The target is an ArnR1-like winged helix-turn-helix domain-containing protein from the TACK group.

Target sequence: MKYRSRTDITAQILEAANGGVTKTKIMYKAFLSYAQLKEYLTVLVENKLLEYIEGEQIYKTTDKGNRFLKIYNQIGEYVAPDLEK

Starting nanobody, numbered sequentially along the chain: QVQLVESGGGLVQPGGSLRLSCAASGSLFSEDSMGWYRQAPGKQRELVAHIIPGGSTGYADSVKGRFTISRDNAKNTVYLQMNSLKPEDTAVYYCNEVLYDDDGNPVLDTSIFDSWGQGTQVTVSS

A model of the two together, with the target as the first chain:
């Protein structure tokens, strides 16, 4: 995972934040630096892929974010090695 | 790209008071937990007070009862009221975000932050 696209990083954040998690947990689960954490959280909340739940201090993947993940995984299937097939 | 500007430091006698201010810009401040850190010469930077967006606060034992952290989210500003100042409080004071682990404890490793303000010097001397 040393070389990840912005789309790869976005997918990892949205997967980590499904069900709602703290930003600290996002940083560790998606292998982010602090600078990346701040950049991506800002962009993903602005684009409504992620929502911040005030009072609980958590970020949660939105329905739009889950549609992103579905498309991301479908695109990945086109280029993935076909194991046993 | 968070910019942090600390102010309000100065020279004060033991027992005196100071009020520090921290203006934050860039990233969303109202959703961030914020804290005051201090660094005395030759020592590591340490967290002394922290506040979540909802207003709950925490303090290091060495400052409990003497320091009060507060925030004004409309102004993107965090304050530290320091009363009953001691020579041991002499340090450069910095503000920054505070992250919390799964147990709700602040992450004390400050090397995770790559951006700090210039700080504001507090000197407590007779």

All structures and binding effects described here are model predictions, not experimental findings.

What happens when the starting binder, the first baseline, takes I112F and F113L in CDR3? Its I112 grazes the target's Y34, and F113 packs against that same tyrosine.

Result: The variant is predicted to bind worse, and both changes are dropped. It has no reliable pose, so either replacement could be responsible.

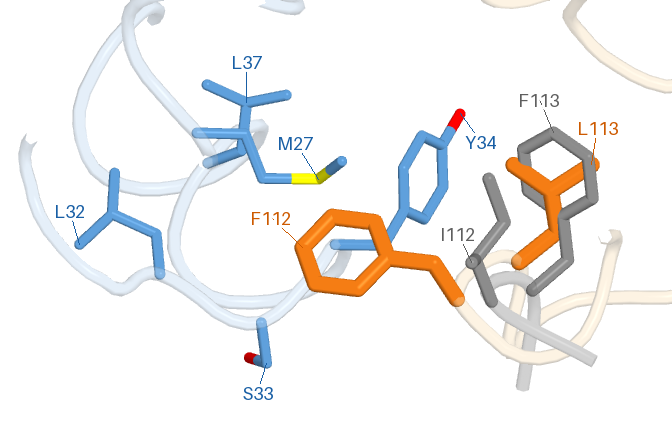
I112F and F113L near target M27 and Y34, overlaid on the earlier pose, with old side chains gray, new ones orange and target residues blue. Each close-up shows one of several predicted models, with close polar atoms joined by dashes; a bond that most other predictions lack is treated as absent in the text.

How does the binder fare with E97R and Y100R in CDR3? E97 forms salt bridges with target K23 and K38 and a hydrogen bond with Y34, while Y100 hydrogen-bonds to target T24 through its backbone.

Result: It scores below the baseline, which stays. No dependable pose emerges, but a positive arginine facing two lysines would plausibly turn attraction into repulsion.

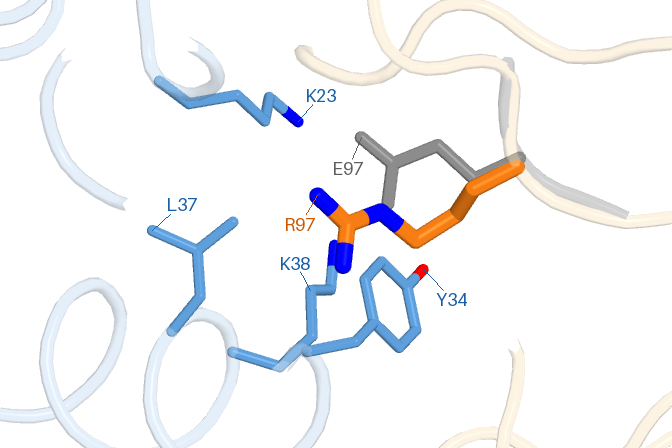
E97R overlaid on the earlier pose, with target K23, Y34 and K38.

What about S33R in CDR1 with D114E in CDR3? The binder's S33 hydrogen-bonds to Q57 on a target strand, and D114 brushes target A35.

Result: Predicted binding is weaker, so neither is kept. The pose is uncertain. Arginine may be too long for the serine's place, though the lengthened acid could also contribute.

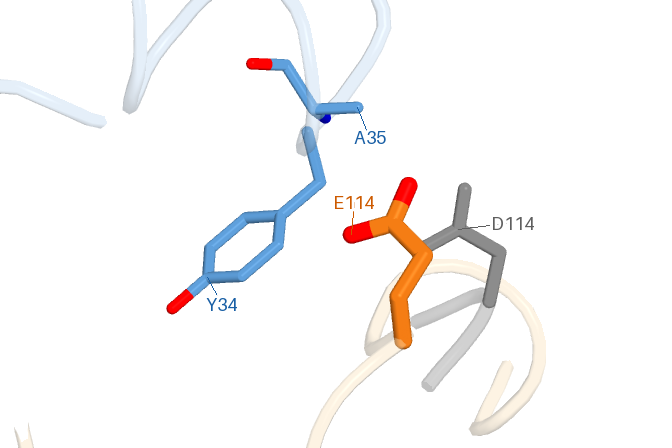
D114E beside target Y34 and A35.

Do L28I and E31D, both in CDR1, make a difference? L28 lightly touches target K38, while E31 rests on target Y52 and hydrogen-bonds to it through the backbone.

Result: The variant scores level with the baseline and is not adopted. I28 has no lasting contact. D31 still rests on Y52, but lacks the hydrogen bond and lies near the like-charged target E54. The lost contacts appear to matter little.

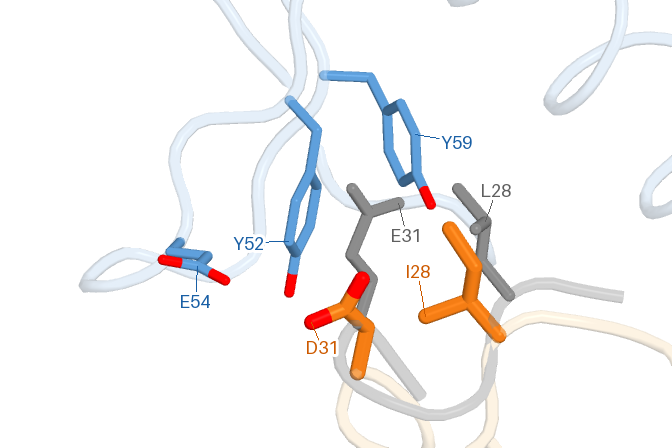
E31D and L28I, shown with target Y52, E54 and Y59.

What follows from L99A and I112D in CDR3? L99 nestles against target K23, M27 and Y34, and I112 sits at the edge of Y34.

Result: This pair is predicted to bind more weakly and is set aside. The model cannot place it with confidence. Both changes remove hydrophobic bulk, which probably leaves the surface around Y34 less well covered.

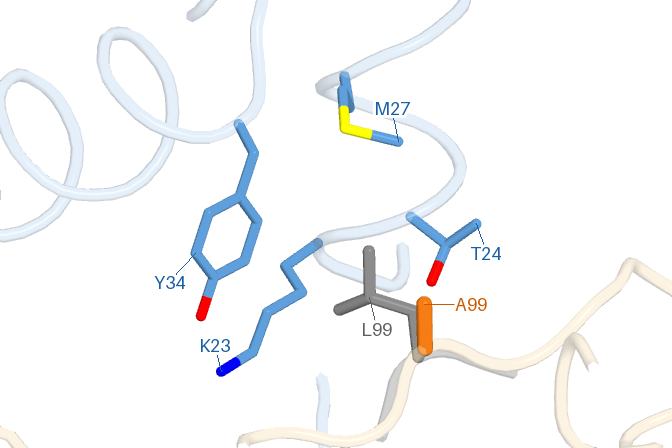
L99A overlaid on the earlier pose, among target K23, T24, M27 and Y34.

Suppose E31D is paired with E97V? The binder's E31 lies on target Y52, and E97 engages target K23, K38 and Y34.

Result: The variant scores below the baseline, has no settled pose and is discarded. Since E31D was tolerated alongside L28I, E97V is the likelier cause: valine's side chain can form neither salt bridges nor hydrogen bonds.

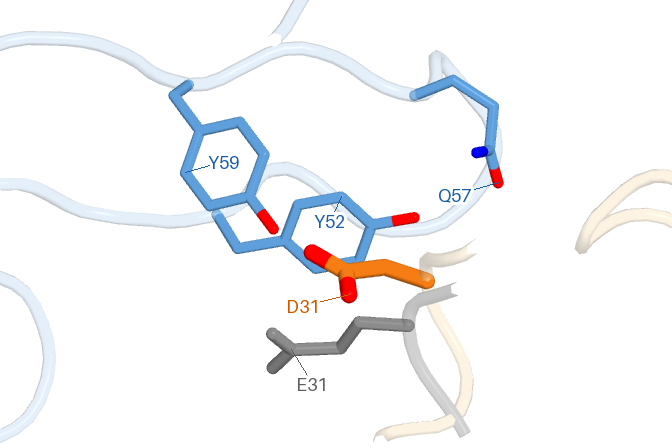
E31D overlaid on the earlier pose, near target Y52, Q57 and Y59.

How do S33L and F113V compare with the baseline? They replace the binder's serine bonded to target Q57 and its phenylalanine packed on target Y34.

Result: They are predicted to bind worse and are left behind. Without a trustworthy pose the cause is open, but leucine cannot supply the serine's hydrogen bond, and valine may be too short to cover Y34.

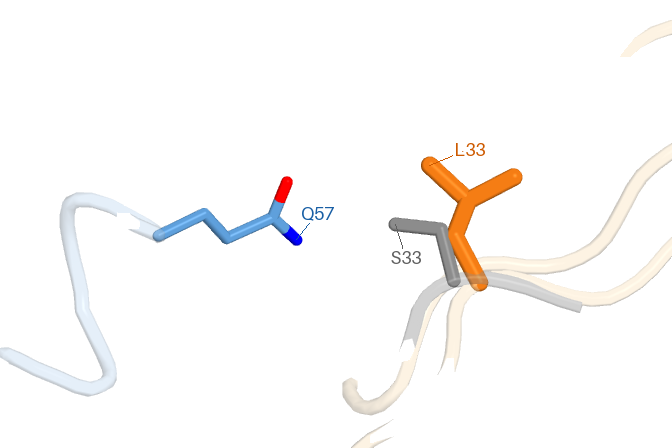
S33L next to target Q57.

What is the effect of I52R in CDR2 with F113Y in CDR3? The binder's I52 makes no regular contact with the target, while F113 lies against target Y34.

Result: The variant is predicted to bind more tightly and becomes the baseline, carrying both changes. R52 hydrogen-bonds to target Q57, and Y113 keeps the packing on Y34. The added bond from arginine's long, polar side chain is a plausible reason, although the two changes are not tested apart.

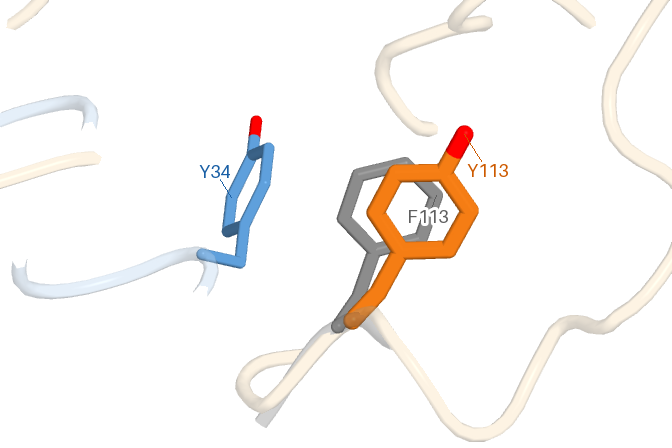
F113Y against target Y34.

Where do D102W and Y113L in CDR3 lead? D102 forms a salt bridge with target K25, and Y113 packs on target Y34.

Result: The score falls far below the baseline, and neither change is retained. No reliable pose is found. Tryptophan is bulky and uncharged, so losing the charge pair with K25 may explain the drop.

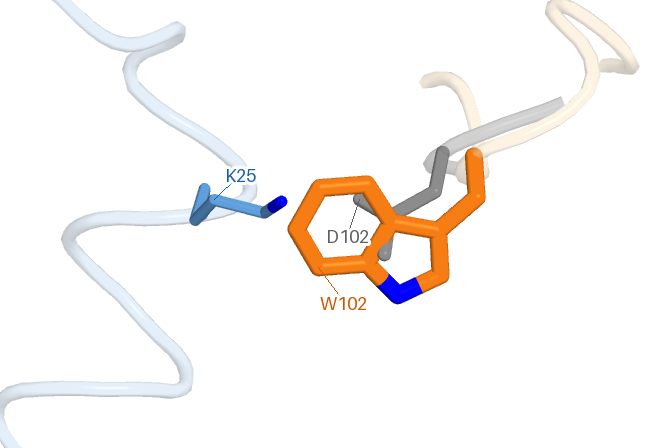
D102W overlaid on the earlier pose, beside target K25.

What if CDR3 takes E97W and Y100Q? E97 bridges target K23 and K38 and bonds to Y34, while the backbone of Y100 bonds to target T24.

Result: Predicted binding is much worse, and the baseline stands. The pose is unresolved. Glutamine could in principle keep a backbone bond, so suspicion falls mainly on the large neutral ring replacing the acid.

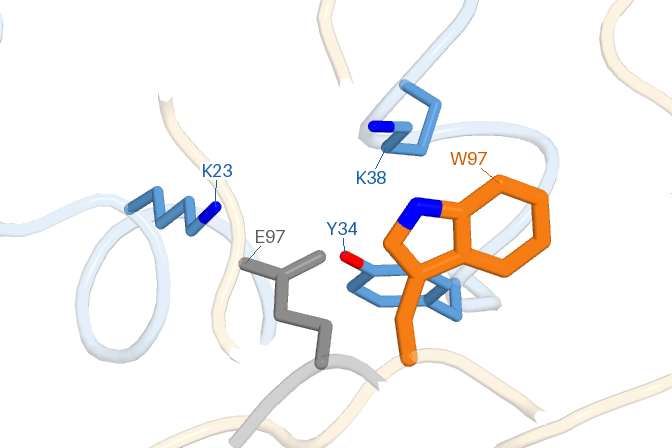
E97W among target K23, Y34 and K38.

How does the binder respond to E31I and R52T? Its E31 packs on target Y52, and its R52 hydrogen-bonds to target Q57.

Result: The score is essentially unchanged, and the baseline is kept. The pose shifts, with I31 just reaching target K23 and T52 only skimming Q57. Target K38 trades its salt bridges with binder D32 and E97 for one with D114. Gains and losses may cancel, so the arginine does not look indispensable.

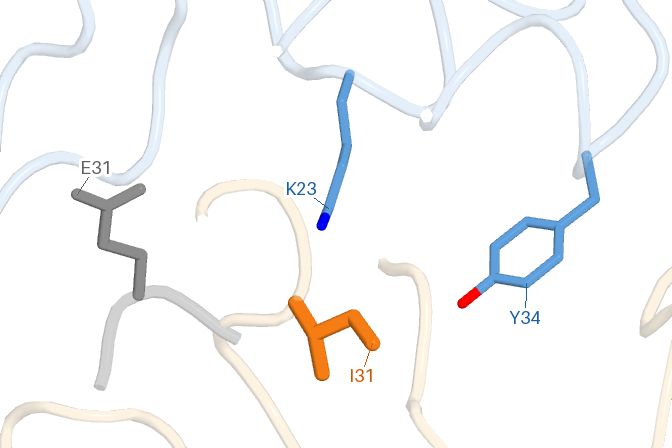
E31I near target K23 and Y34, with the old binder overlaid on the new pose.

What do I112P and Y113F do in CDR3? I112 makes slight contact with target Y34, and Y113 packs on it.

Result: The variant is predicted to bind far more weakly and is dropped, with no convincing pose. Phenylalanine packed on Y34 in the starting binder, so proline, which restricts the backbone and may distort the loop, is the stronger suspect.

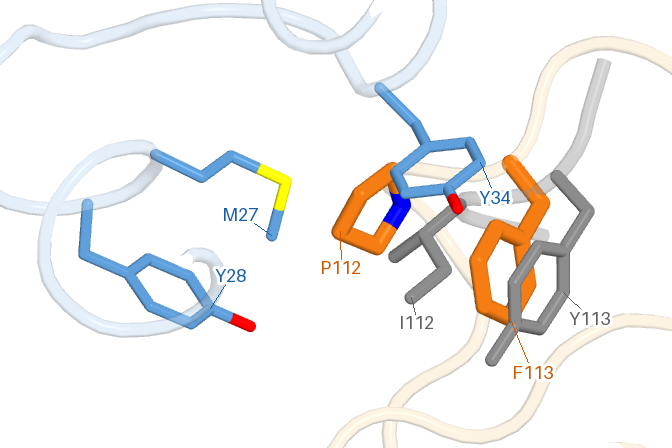
I112P and Y113F with target M27, Y28 and Y34.

What comes of E31I together with D103N in CDR3? E31 rests on target Y52, while D103 has no consistent target partner.

Result: This variant scores above the baseline and replaces it, keeping both changes. Neither new residue holds a steady contact, so local interactions do not explain the gain. Elsewhere, binder L99 now packs on target T24, and D114 packs on Y34 and takes over the K38 salt bridge from D32 and E97. The benefit may come from this rearrangement.

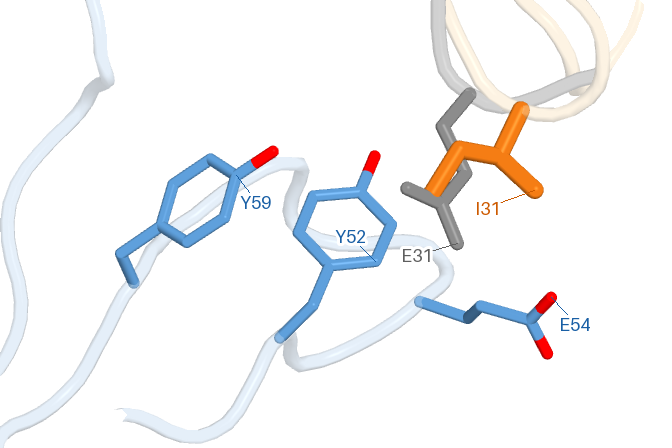
E31I shown with target Y52, E54 and Y59.

How does D32I in CDR1 work out with Y113F? D32 forms a salt bridge with target K23, and Y113 lies on target Y34.

Result: The pair scores far below the baseline and is not kept. Its pose is uncertain, but isoleucine cannot balance the charge of K23, which seems a greater loss than the tyrosine's hydroxyl.

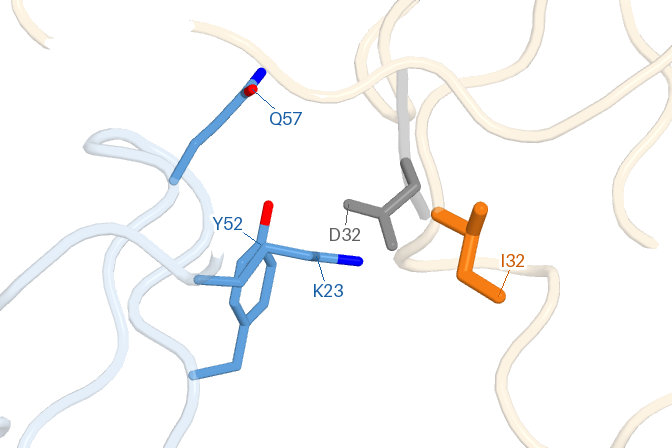
D32I near target K23, Y52 and Q57.

And if D32I comes with L28F? The binder's D32 pairs with target K23, while L28 has no stable contact.

Result: Predicted binding is again much weaker, and the baseline holds. F28 only grazes target T42, and I32 makes faint contact with K23 in place of the salt bridge. With D32I common to two large drops, the missing acid is the likely cause.

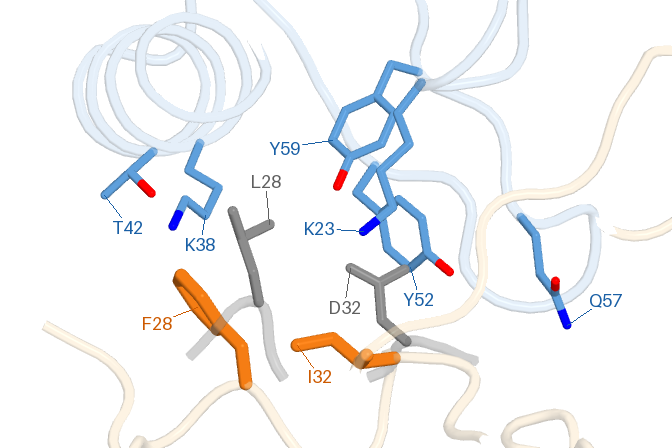
D32I and L28F with target K23, K38, T42, Y52, Q57 and Y59.

What happens with L28K and D32S? Binder L28 has no regular partner, and D32 is the CDR1 acid facing target K23.

Result: The variant is predicted to bind far worse, lacks a dependable pose and is discarded. Serine is polar but neutral, suggesting that polarity cannot substitute for charge here. The added lysine may also be unwelcome near the target's own lysines.

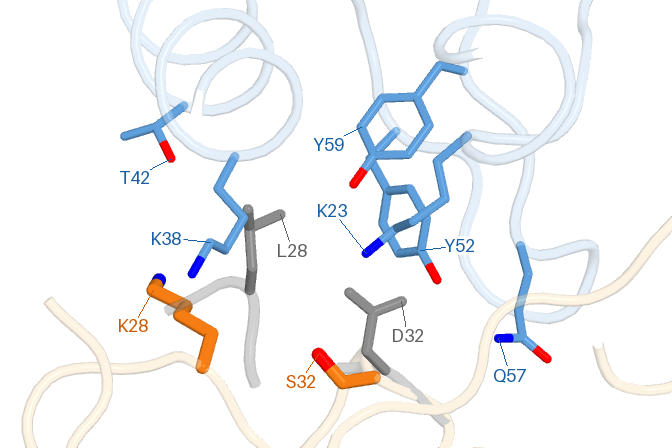
D32S and L28K overlaid on the earlier pose, with target K23, K38, T42, Y52, Q57 and Y59.

How do L28G and D102V perform? L28 makes no steady contact, while D102 both packs against target K25 and forms a salt bridge with it.

Result: They score far below the baseline, which remains. The model finds no firm placement. Valine, like tryptophan earlier, removes the charge facing K25, though glycine might also loosen CDR1.

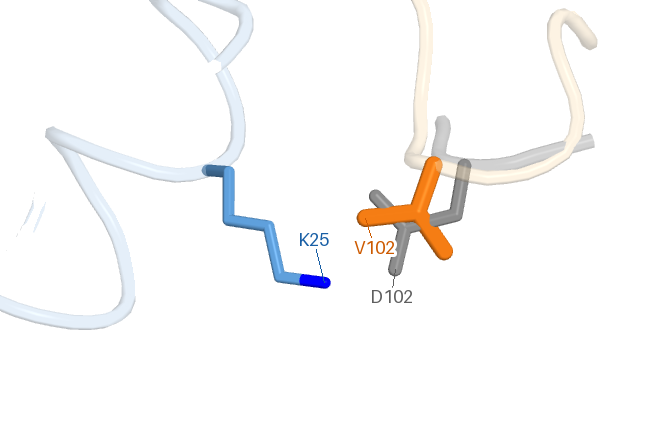
D102V overlaid on the earlier pose, next to target K25.

What does L28I bring in combination with Y113K? Binder L28 has no lasting hold on the target, and Y113 packs on target Y34.

Result: A much lower score leaves the baseline in place. I28 still lacks a steady contact, and K113 still packs on Y34. Because L28I was tolerated earlier, lysine is the probable cause, perhaps because it brings positive charge to a lysine-rich surface. A retained contact need not be an equally favorable one.

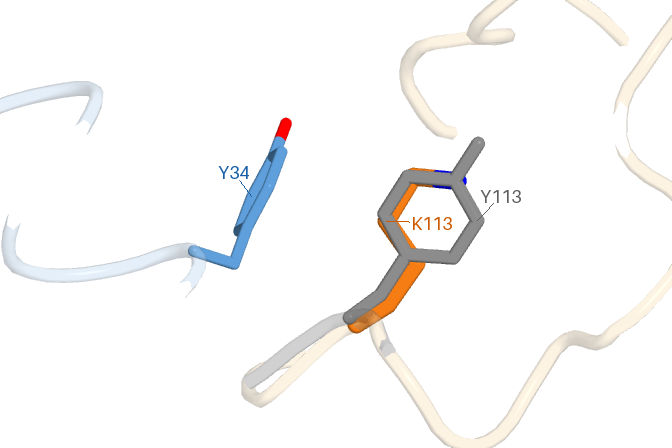
Y113K against target Y34.

What about D102E with Y113L? The binder's D102 packs on and forms a salt bridge with target K25, and Y113 rests on target Y34.

Result: The variant is predicted to bind better, and both changes enter the baseline. E102 keeps the K25 salt bridge, and L113 packs on Y34. Binder I112 gains packing on target M27, while L99 loses it on T24. The gain cannot be assigned to either change, but Y113L also appeared in the large drop with D102W, which points to the tryptophan as the problem there.

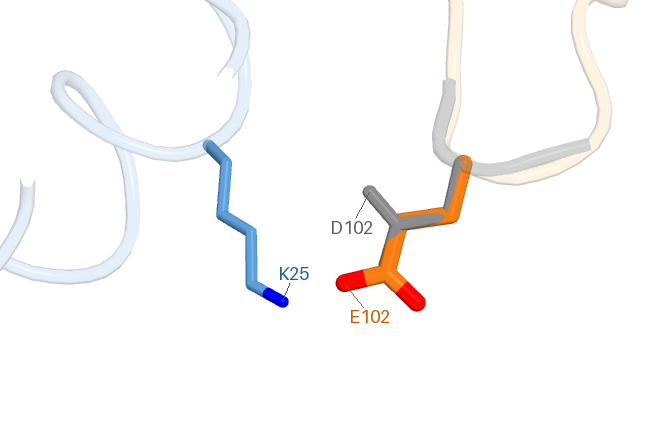
D102E beside target K25.

This variant is the best overall, differing from the start by E31I, I52R, D102E, D103N and F113L. It is predicted to bind far better than the starting binder, with a moderately confident interface.

Final sequence: QVQLVESGGGLVQPGGSLRLSCAASGSLFSIDSMGWYRQAPGKQRELVAHIRPGGSTGYADSVKGRFTISRDNAKNTVYLQMNSLKPEDTAVYYCNEVLYDENGNPVLDTSILDSWGQGTQVTVSS

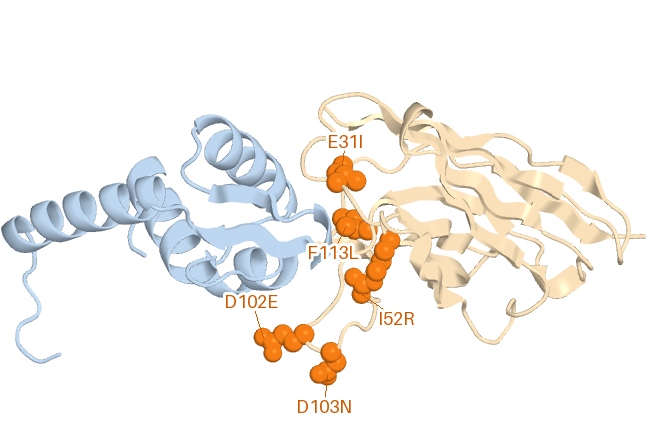
The whole final complex, with the target pale blue, the binder pale orange and side chains that differ from the start as orange spheres.

The predictions favor a binder that meets the lysines on this target's helices with acids. In the final model, binder D32 and E97 pair with K23, E102 with K25, and D114 with K38. Every variant that removes the acid at 32, 97 or 102 scores lower, though always alongside a second change. Position 102 accepts either aspartate or glutamate.

Around target Y34 and M27, the predictions favor uncharged, fairly large side chains. Binder L99 packs on K23 and Y34, I112 on M27, and L113 on Y34. Position 113 need not be aromatic, since phenylalanine, tyrosine and leucine all serve in some baseline.

Hydrogen bonds complete the modelled interface. Binder D32, S33 and R52 bond to target Q57, D32 also to Y52, and E97 to Y34, while the backbones of S30 and Y100 bond to K23 and T24. Binder F29 adds packing on target T42 and V45, a contact no change tests directly. Position 31 is permissive, and 103 needs no charge.

The predictions argue against neutralizing the acids that face K23 and K25, or putting positive charge at binder positions 97 and 113. More tentatively, they also disfavor bulky replacements for S33, small residues at 99 or 113, and proline or aspartate at 112.